A minibinder for a universal stress protein

The target was a universal stress protein from a Woeseiaceae bacterium.

Target sequence: MLPNIKTILYCTSLGPHAPYIFGYACTLAKSLDAKIVAVHVIETLNRKQKTLLQGYAGQGRLHELLDQAHEQALAEFPKQVQERLKPVCSDAWDQLVSEILVLEGDTETRILETITTKNADLVIVGAHTESSLIDRMIGSTARSLAKKSPVPVLIVQVPEDVGNASV

Starting binder sequence: QYAKKFPKNSGIGVAEVDDNTLLVRLPPFAKEKEKNKIVDILTIVKIKFDSQGNEIEEEEIEEELQ

Predicted starting complex, target first:
Amino acid sequence: MLPNIKTILYCTSLGPHAPYIFGYACTLAKSLDAKIVAVHVIETLNRKQKTLLQGYAGQGRLHELLDQAHEQALAEFPKQVQERLKPVCSDAWDQLVSEILVLEGDTETRILETITTKNADLVIVGAHTESSLIDRMIGSTARSLAKKSPVPVLIVQVPEDVGNASV
Amino acid sequence: QYAKKFPKNSGIGVAEVDDNTLLVRLPPFAKEKEKNKIVDILTIVKIKFDSQGNEIEEEEIEEELQ
């Protein structure tokens, strides 16, 4: 029995290459009659950063700043995902994209959880999340997903032409 | 210039510049700089504290990512 791909999890850092990578998700979803769940993870403070904050006991103003920043991010990033990606597939957006998820936490952990909770059949991720592709190294998120994902992972490399297209 | 103190992601970040000064990176927001050219604007708040942890100075800095 051949695999049935109906749900594609597209993972994006909203970097400059996100539209190019999303194009692969759109092409596959259209060809397979599948739906795209787009996910972006807002990284939370790591242990070192949390320890640093504990040293500054004047917590009222700093606490308010952090809370406001979290609320702003949750409100704005779904709009930014749509604004940045919708032009790639234009009129097909509503037919191809079933959900936009903005999550908080550890990127790898949240993506792996989402594969299960959304019953994804395929994961699409860029090879690199940085603006430079010169080192040709596969980023830590892509490497970890390749090792730990319960479903196939499509790792999209970005050609030099696309990465340097804008002047 | 302060963007280099933080991981390259969309999250909130905190970094120490010296013993009494923190940089707080806020999540970036998108801005259309030119038609079909969107850039991300990074907001960094520089906060100075006294020896007791009370805030004594605050400066908001915007930088263009990429």
């Amino acid at each position: 029995m051949l695999p049935n791909i109906k749900t594609i999890l597209y993972c994006t850092s909203l970097g400059p290459h996100a539209p190019y990578i999303f194009g692969y998700a759109c092409t596959l979803a259209k060809s397979l009659d599948a739906k795209i769940v787009a996910v972006h993870v807002i990284e939370t403070l790591n242990r070192k950063q949390k320890t640093l904050l504990q040293g500054y006991a004047g917590q009222g103003r700093l606490h308010e700043l952090l809370d406001q920043a979290h609320e702003q991010a949750l409100a704005e990033f779904p709009k930014q995902v749509q604004e940045r990606l919708k032009p790639v597939c234009s009129d097909a957006w509503d037919q191809l994209v079933s959900e936009i998820l903005v999550l908080e936490g550890d990127t790898e952990t949240r993506i792996l959880e989402t594969i299960t909770t959304k019953n994804a059949d395929l994961v699409i991720v860029g090879a690199h999340t940085e603006s430079s592709l010169i080192d040709r190294m596969i980023g830590s998120t892509a490497r970890s997903l390749a090792k730990k994902s319960p479903v196939p992972v499509l790792i999209v490399q970005v050609p030099e032409d696309v990465g340097n297209a804008s002047v | 210039q302060y963007a280099k103190k933080f991981p390259k992601n969309s999250g909130i970040g905190v970094a120490e510049v010296d013993d009494n000064t923190l940089l707080v990176r806020l999540p970036p927001f998108a801005k259309e700089k030119e038609k079909n050219k969107i850039v991300d604007i990074l907001t960094i708040v520089k906060i100075k504290f006294d020896s007791q942890g009370n805030e004594i100075e605050e400066e908001e800095i915007e930088e263009e990512l990429q």

Nothing here was measured: every structure and every effect on binding is a computed prediction.

Trial 1. We began with Val24→Tyr in the binder's second strand, where the valine rested against Leu65 on a target helix. The variant was predicted to be affinity-lowering. No reliable bound arrangement emerged, so we can only infer that the large aromatic ring fitted poorly in the space of a small, branched side chain.

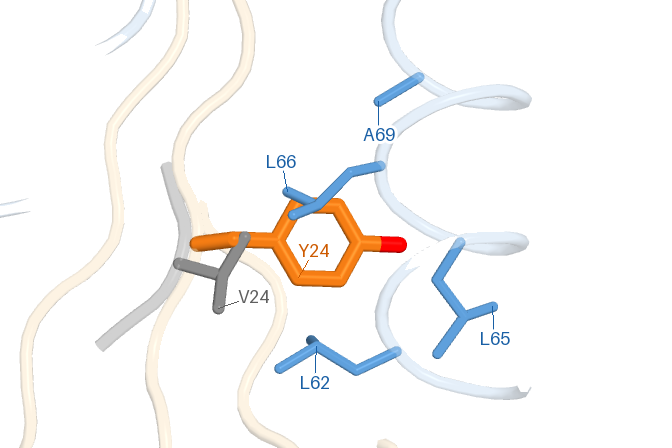
Binder Val24→Tyr beside target Leu62, Leu65, Leu66 and Ala69, with the old side chain gray, the new one orange and the target's residues blue. Dashes in these pictures mark polar contacts in a single prediction; a bond that most other predictions lack is treated as absent in the text.

Trial 2. The starting design next received Gly13→Tyr, Leu22→Tyr, Pro27→Met and Ala30→Thr. Leu22 had packed against the target's Leu52 and Tyr56, and Pro27 against its Ala69, Ala73 and Phe77. Gly13 only grazed target Leu45 and Gln49, as Ala30 did Gln80 and Arg84. For this binder, the set was predicted to hinder binding. Its placement was uncertain. Every new side chain was larger, so crowding is plausible, but no single mutation can be blamed.

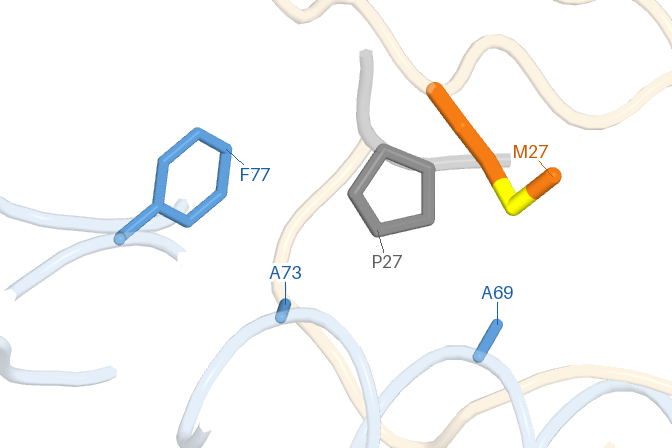
Binder Pro27→Met, laid onto the earlier design's pose, with target Ala69, Ala73 and Phe77.

Trial 3. This trial combined Pro7→Ser, Glu16→Leu, Val45→Asn and Glu55→Asp. Glu16, in the first strand, lay against target Leu52 and hydrogen-bonded to Tyr56, while Val45 touched target Leu65. Pro7 and Glu55 brushed the target's Gln49 and Arg61, respectively. Should the binder carry all four, its affinity was expected to fall. The complex could not be modelled with confidence. Leucine cannot keep that side-chain hydrogen bond, and asparagine is a polar partner for a leucine, so either might have contributed.

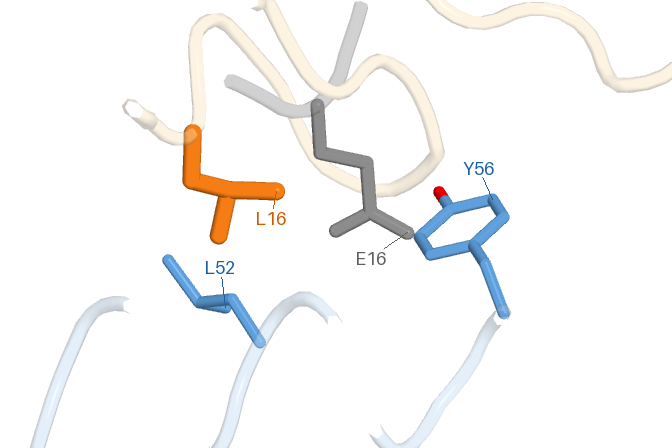
Binder Glu16→Leu with target Leu52 and Tyr56.

Trial 4. We then had Ile12→Val with Phe29→Ile. The binder's Ile12 sat in a loop against target Ala69 and His70, and Phe29, in the third strand, scarcely reached target Gln80. If both mutations were made, the binder was predicted to bind about equally well. The pose was doubtful, however, so this was weak evidence that smaller hydrophobic residues would serve. The baseline stayed unchanged.

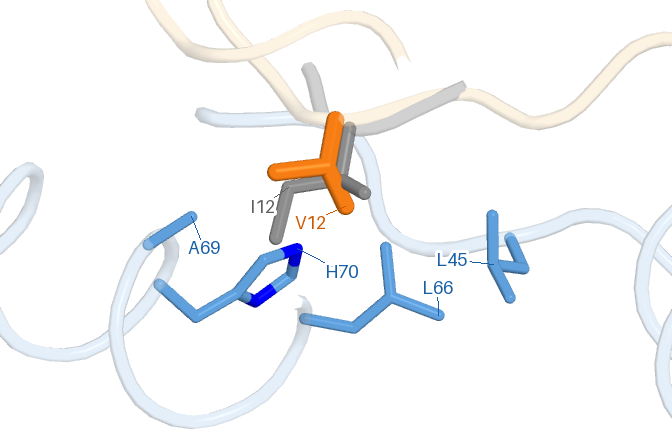
Binder Ile12→Val with target Leu45, Leu66, Ala69 and His70.

Trial 5. Ile12→Phe enlarged the same loop residue beside the target's Ala69 and His70. The computed verdict was essentially unchanged binding. Again there was no dependable pose. The position may tolerate hydrophobic side chains of several sizes, but the ring offered no evident advantage and was not kept.

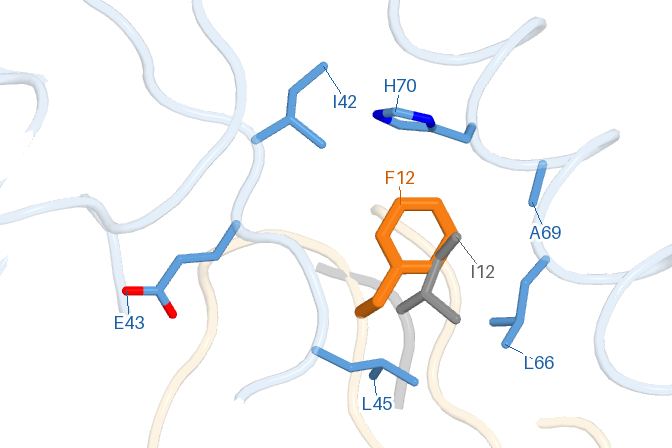
Binder Ile12→Phe with target Ile42, Glu43, Leu45, Leu66, Ala69 and His70.

Trial 6. In the binder's fourth strand, Ile47→Phe replaced a residue that hardly reached target Leu62 and Leu65. Within the binding region, this mutation was predicted to favor binding, and it entered the baseline. The ring now packed against both leucines, probably filling a hydrophobic gap that isoleucine was too short to close. Elsewhere, binder Leu22 picked up target Leu62, and binder Val14 traded target Leu45 for Gln49.

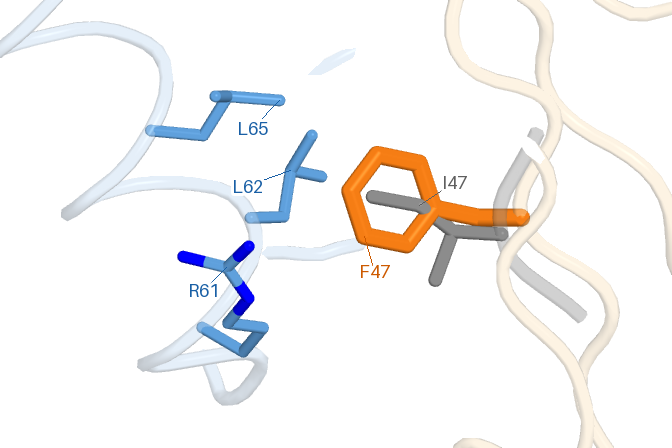
Binder Ile47→Phe with target Arg61, Leu62 and Leu65.

Trial 7. On that baseline came Glu16→Ile, at the glutamate that touched target Leu52 and hydrogen-bonded to Tyr56. The variant was predicted to be strongly affinity-lowering. It had no trustworthy pose. Isoleucine might offer Leu52 a greasy surface, but it cannot accept a hydrogen bond from the tyrosine's hydroxyl, which suggests that packing alone was insufficient here.

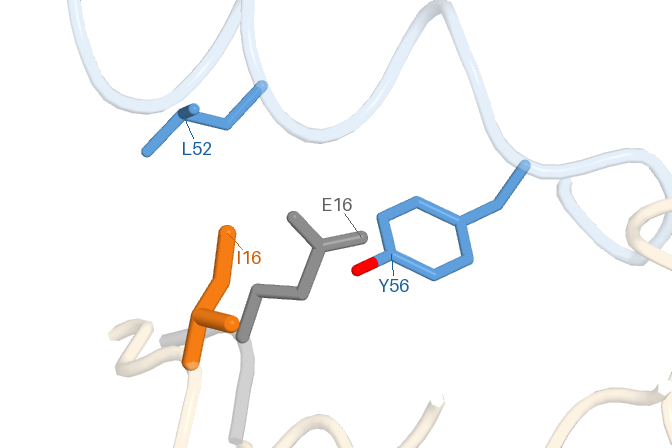
Binder Glu16→Ile with target Leu52 and Tyr56.

Trial 8. Leu22→Lys came together with Glu58→Asp. Leu22, in the second strand, nestled among target Leu52, Tyr56 and Leu62, and Glu58, in the fifth, formed a salt bridge with target Arg61. For this binder, the pair was expected to hinder binding. Where the variant sat was unclear. Burying a lysine's charge among hydrophobic residues is usually costly, and the shorter aspartate may have struggled to reach the arginine; the trial could not separate these explanations.

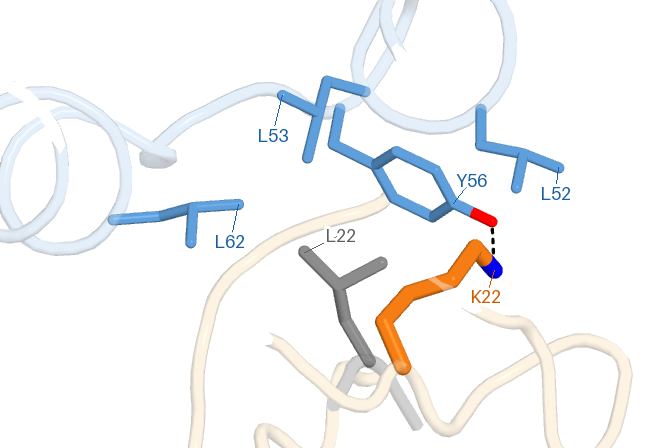
Binder Leu22→Lys with target Leu52, Leu53, Tyr56 and Leu62.

Trial 9. Leu26→Tyr altered a binder loop residue that leaned on target Leu65. Should the binder carry this tyrosine, its affinity was predicted to fall. With no convincing pose, we can only suggest that leucine's compact, nonpolar shape suited the helix surface better than a long ring ending in a hydroxyl.

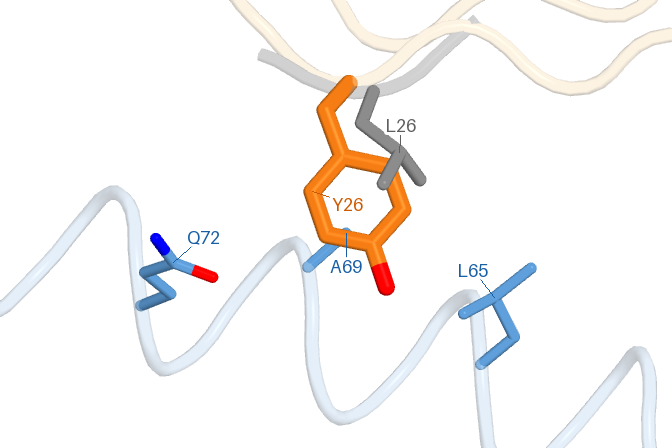
Binder Leu26→Tyr with target Leu65, Ala69 and Gln72.

Trial 10. Ala15→Lys changed a first-strand residue that made only glancing contact with target Leu52. If this mutation was made, the binder was expected to bind better, and the lysine joined the baseline. It too merely grazed Leu52, although binder Glu58 now packed against target Arg61. The local contacts did not explain the gain, which may have been indirect.

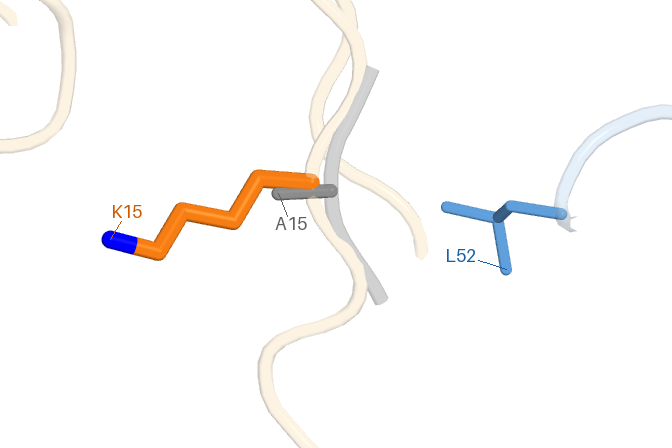
Binder Ala15→Lys with target Leu52.

Trial 11. Leu26→Tyr returned, now with Lys15 present and the leucine still resting on target Leu65. The predicted verdict was reduced binding. This time the tyrosine could be placed, against target Leu65 and Ala69, and binder Ala30 gained a backbone hydrogen bond to target Gln80. But binder Val14 lost its packing with target Gln49, as did binder Glu58 with Arg61. The larger ring may have nudged the binder away from contacts elsewhere, which would fit both trials of this mutation.

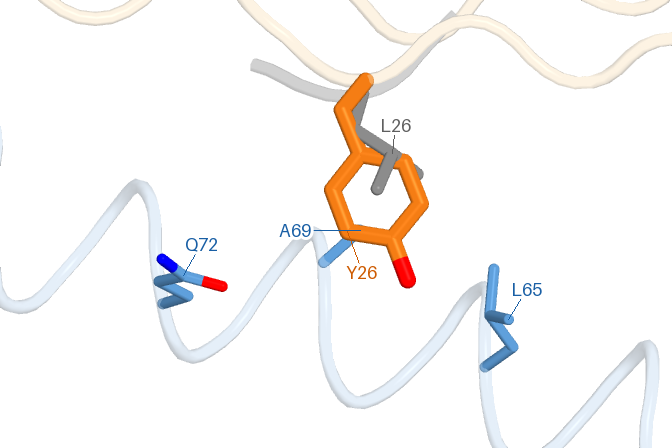
Binder Leu26→Tyr on the Lys15 baseline, with target Leu65, Ala69 and Gln72.

Trial 12. Here the mutations were Lys5→Leu, Asp18→Glu, Pro28→Ile and Phe49→Tyr. Lys5 and Asp18 had no lasting contact with the target, Pro28 skimmed its Phe77 and Gln80, and Phe49 lay against its Tyr56 and Gln59. Together they were predicted to favor binding, and all four were carried forward. Leu5 and Glu18 stayed out of contact, Ile28 brushed Phe77, and Tyr49 kept the same partners. The notable difference was at the binder's unmutated Phe29, which now packed against target Gln72, Ala73 and Glu76. Replacing the neighboring proline may have let that ring settle, but no mutation was isolated.

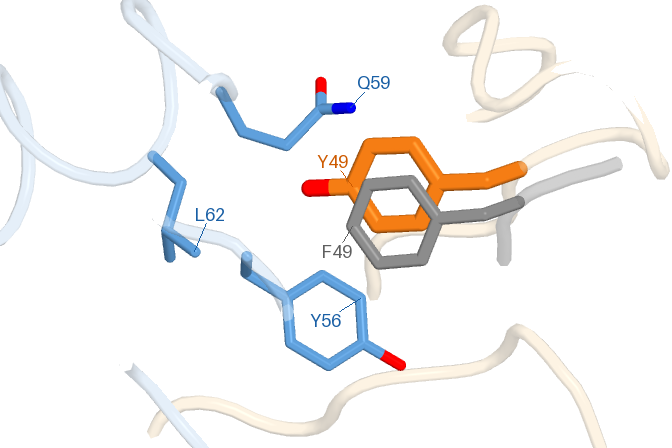
Binder Phe49→Tyr with target Tyr56, Gln59 and Leu62.

Trial 13. Phe47→Ala removed the binder's ring from against target Arg61, Leu62 and Leu65. This variant was computed to be sharply affinity-lowering. Alanine made no persistent contact, and binder Leu22, Tyr49 and Val14 lost target Leu62, Gln59 and Gln49, respectively. New contacts with the target's Leu45 and Tyr56 evidently did not compensate. Taken with the earlier isoleucine, this suggested that position 47 needed enough hydrophobic bulk to reach the helix.

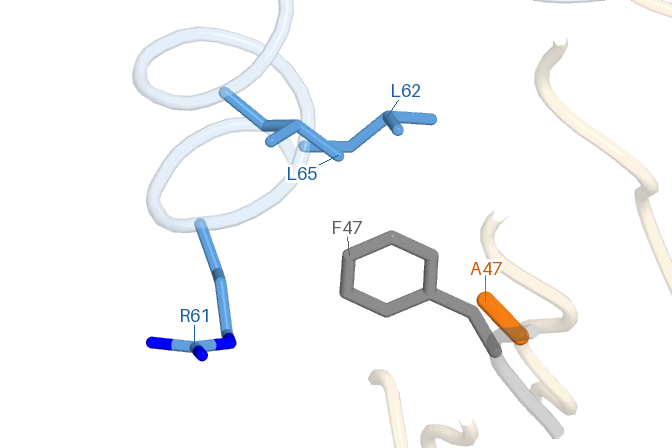
Binder Phe47→Ala with target Arg61, Leu62 and Leu65.

Trial 14. Lys15→Arg and Arg25→Lys exchanged one positive side chain for another at each site. Lys15 had just brushed target Leu52, and Arg25 had no regular partner on the target. For this binder, the pair was predicted to help binding, and it became part of the baseline. Neither position changed its contacts, though binder Ala30 now packed against target Gln80. That small change gave no clear explanation, and neither mutation could take the credit alone.

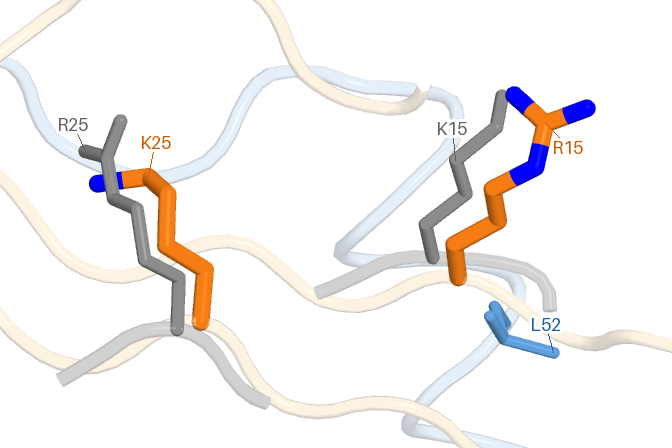
Binder Lys15→Arg and Arg25→Lys, with target Leu52.

Trial 15. Phe29→Ser replaced the binder ring that by now lay across target Gln72, Ala73, Glu76 and Phe77. Should the binder carry serine here, its affinity was expected to fall steeply. No credible pose was found. A small polar residue presumably could not cover that stretch of helix. The neutral result with isoleucine in trial 4 is compatible with this, since it came before the ring had made these contacts.

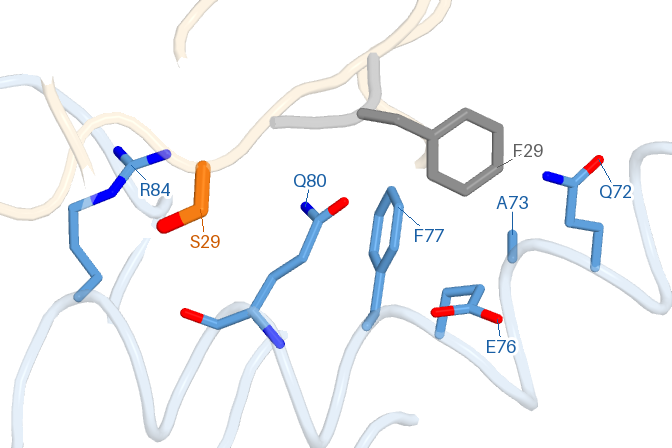
Binder Phe29→Ser, laid onto the earlier design's pose, with target Gln72, Ala73, Glu76, Phe77, Gln80 and Arg84.

Trial 16. This variant carried Ile12→Val, Phe29→Tyr, Tyr49→Phe and Glu58→Ala. On the target, Ile12 touched Leu45, Leu66, Ala69 and His70; Phe29 covered Gln72, Ala73, Glu76 and Phe77; Tyr49 met Tyr56 and Gln59; and Glu58 paired with Arg61. If all four were made, the binder was predicted to bind far worse. Val12 lost Ala69 and His70, Tyr29 only skimmed Gln80, Phe49 lost Gln59, and Ala58 gave up the salt bridge. Binder Glu55 took over the pairing with Arg61, and binder Val24 reached target Leu66. The combined loss of packing probably outweighed these gains, though each mutation's share was unknown.

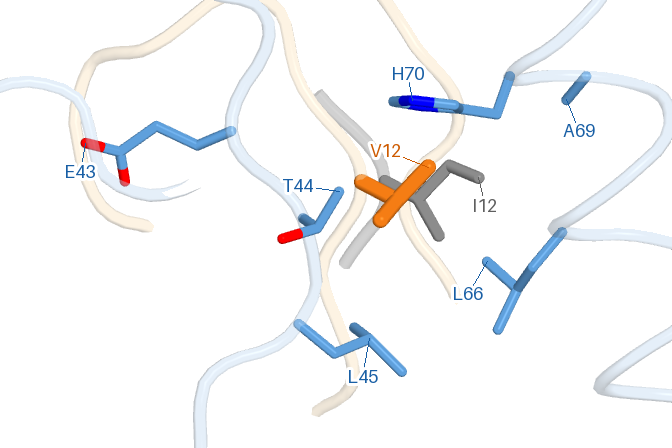
Binder Ile12→Val with target Glu43, Thr44, Leu45, Leu66, Ala69 and His70.

Trial 17. Glu16→Asn put a neutral amide where the binder's glutamate met target Leu52 and hydrogen-bonded to Tyr56. The computed verdict was greatly reduced binding. The variant could not be placed reliably. Asparagine can form hydrogen bonds, but it is shorter and uncharged. Alongside the leucine and isoleucine variants, this suggested that the site depended on glutamate's reach, its carboxylate, or both.

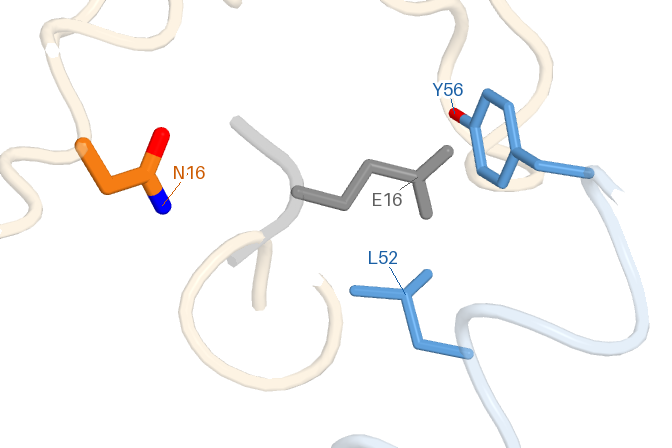
Binder Glu16→Asn, laid onto the earlier design's pose, with target Leu52 and Tyr56.

Trial 18. Leu22→Phe was paired with Ile28→Met. Leu22 sat among target Leu52, Tyr56 and Leu62, while Ile28 lightly touched target Phe77 and Gln80. These mutations within the binding region were predicted to disfavor binding strongly. Met28 remained peripheral, and Phe22 kept Leu52 and Tyr56 but lost Leu62. Binder Ser10 added packing with target His40, but binder Ile12 lost target Leu66, and binder Val14 lost target Gln49 and Leu52. The ring may have wedged the surfaces apart, although position 22 was never changed alone.

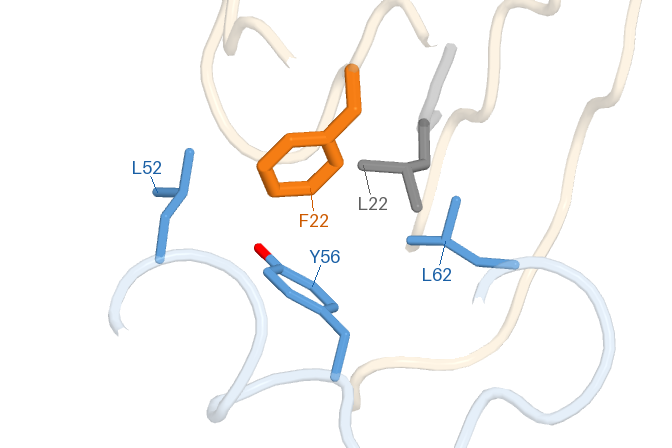
Binder Leu22→Phe with target Leu52, Tyr56 and Leu62.

The best design overall was therefore the baseline from trial 14, predicted to bind far better than the start and with a confidently modelled interface. It differed from the start by Lys5→Leu, Ala15→Arg, Asp18→Glu, Arg25→Lys, Pro28→Ile, Ile47→Phe and Phe49→Tyr.

Final binder sequence: QYAKLFPKNSGIGVREVEDNTLLVKLPIFAKEKEKNKIVDILTIVKFKYDSQGNEIEEEEIEEELQ

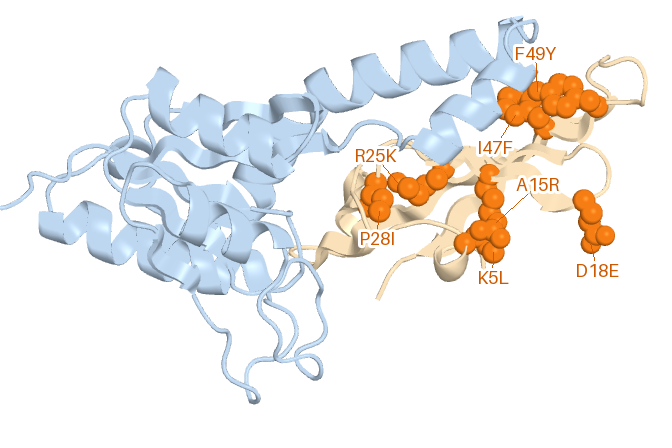
The whole final complex, with the target pale blue, the binder pale orange and the side chains that differ from the start as orange spheres.

What did this target want? The predictions favored well-fitted hydrophobic side chains along its helices. The clearest cases were binder Phe47, against target Arg61, Leu62 and Leu65, and binder Phe29, against the stretch from Gln72 to Phe77. Compact residues filled in around those rings: the binder's Ile12, Val14, Leu22, Leu26, Pro27 and Val45. Binder Tyr49 lay against target Tyr56 and Gln59, though its advantage over phenylalanine was never isolated.

Among polar contacts, the predictions most clearly favored glutamate at binder position 16, hydrogen-bonded to target Tyr56. Binder Glu58 paired with target Arg61, but was only changed alongside other residues. The binder's Ser10 hydrogen bond to target His40 and its Asp40 salt bridge to target Arg84 went untested. A long, positive side chain was favored at binder position 15, for reasons the contacts left open.

The predictions argued against very small side chains at binder positions 29 and 47, against replacing Glu16, and against tyrosine at 24 or 26. Less certainly, they disfavored a charge or a ring at 22. Added bulk was favored where a side chain fell short of the target, and generally not where it already fitted.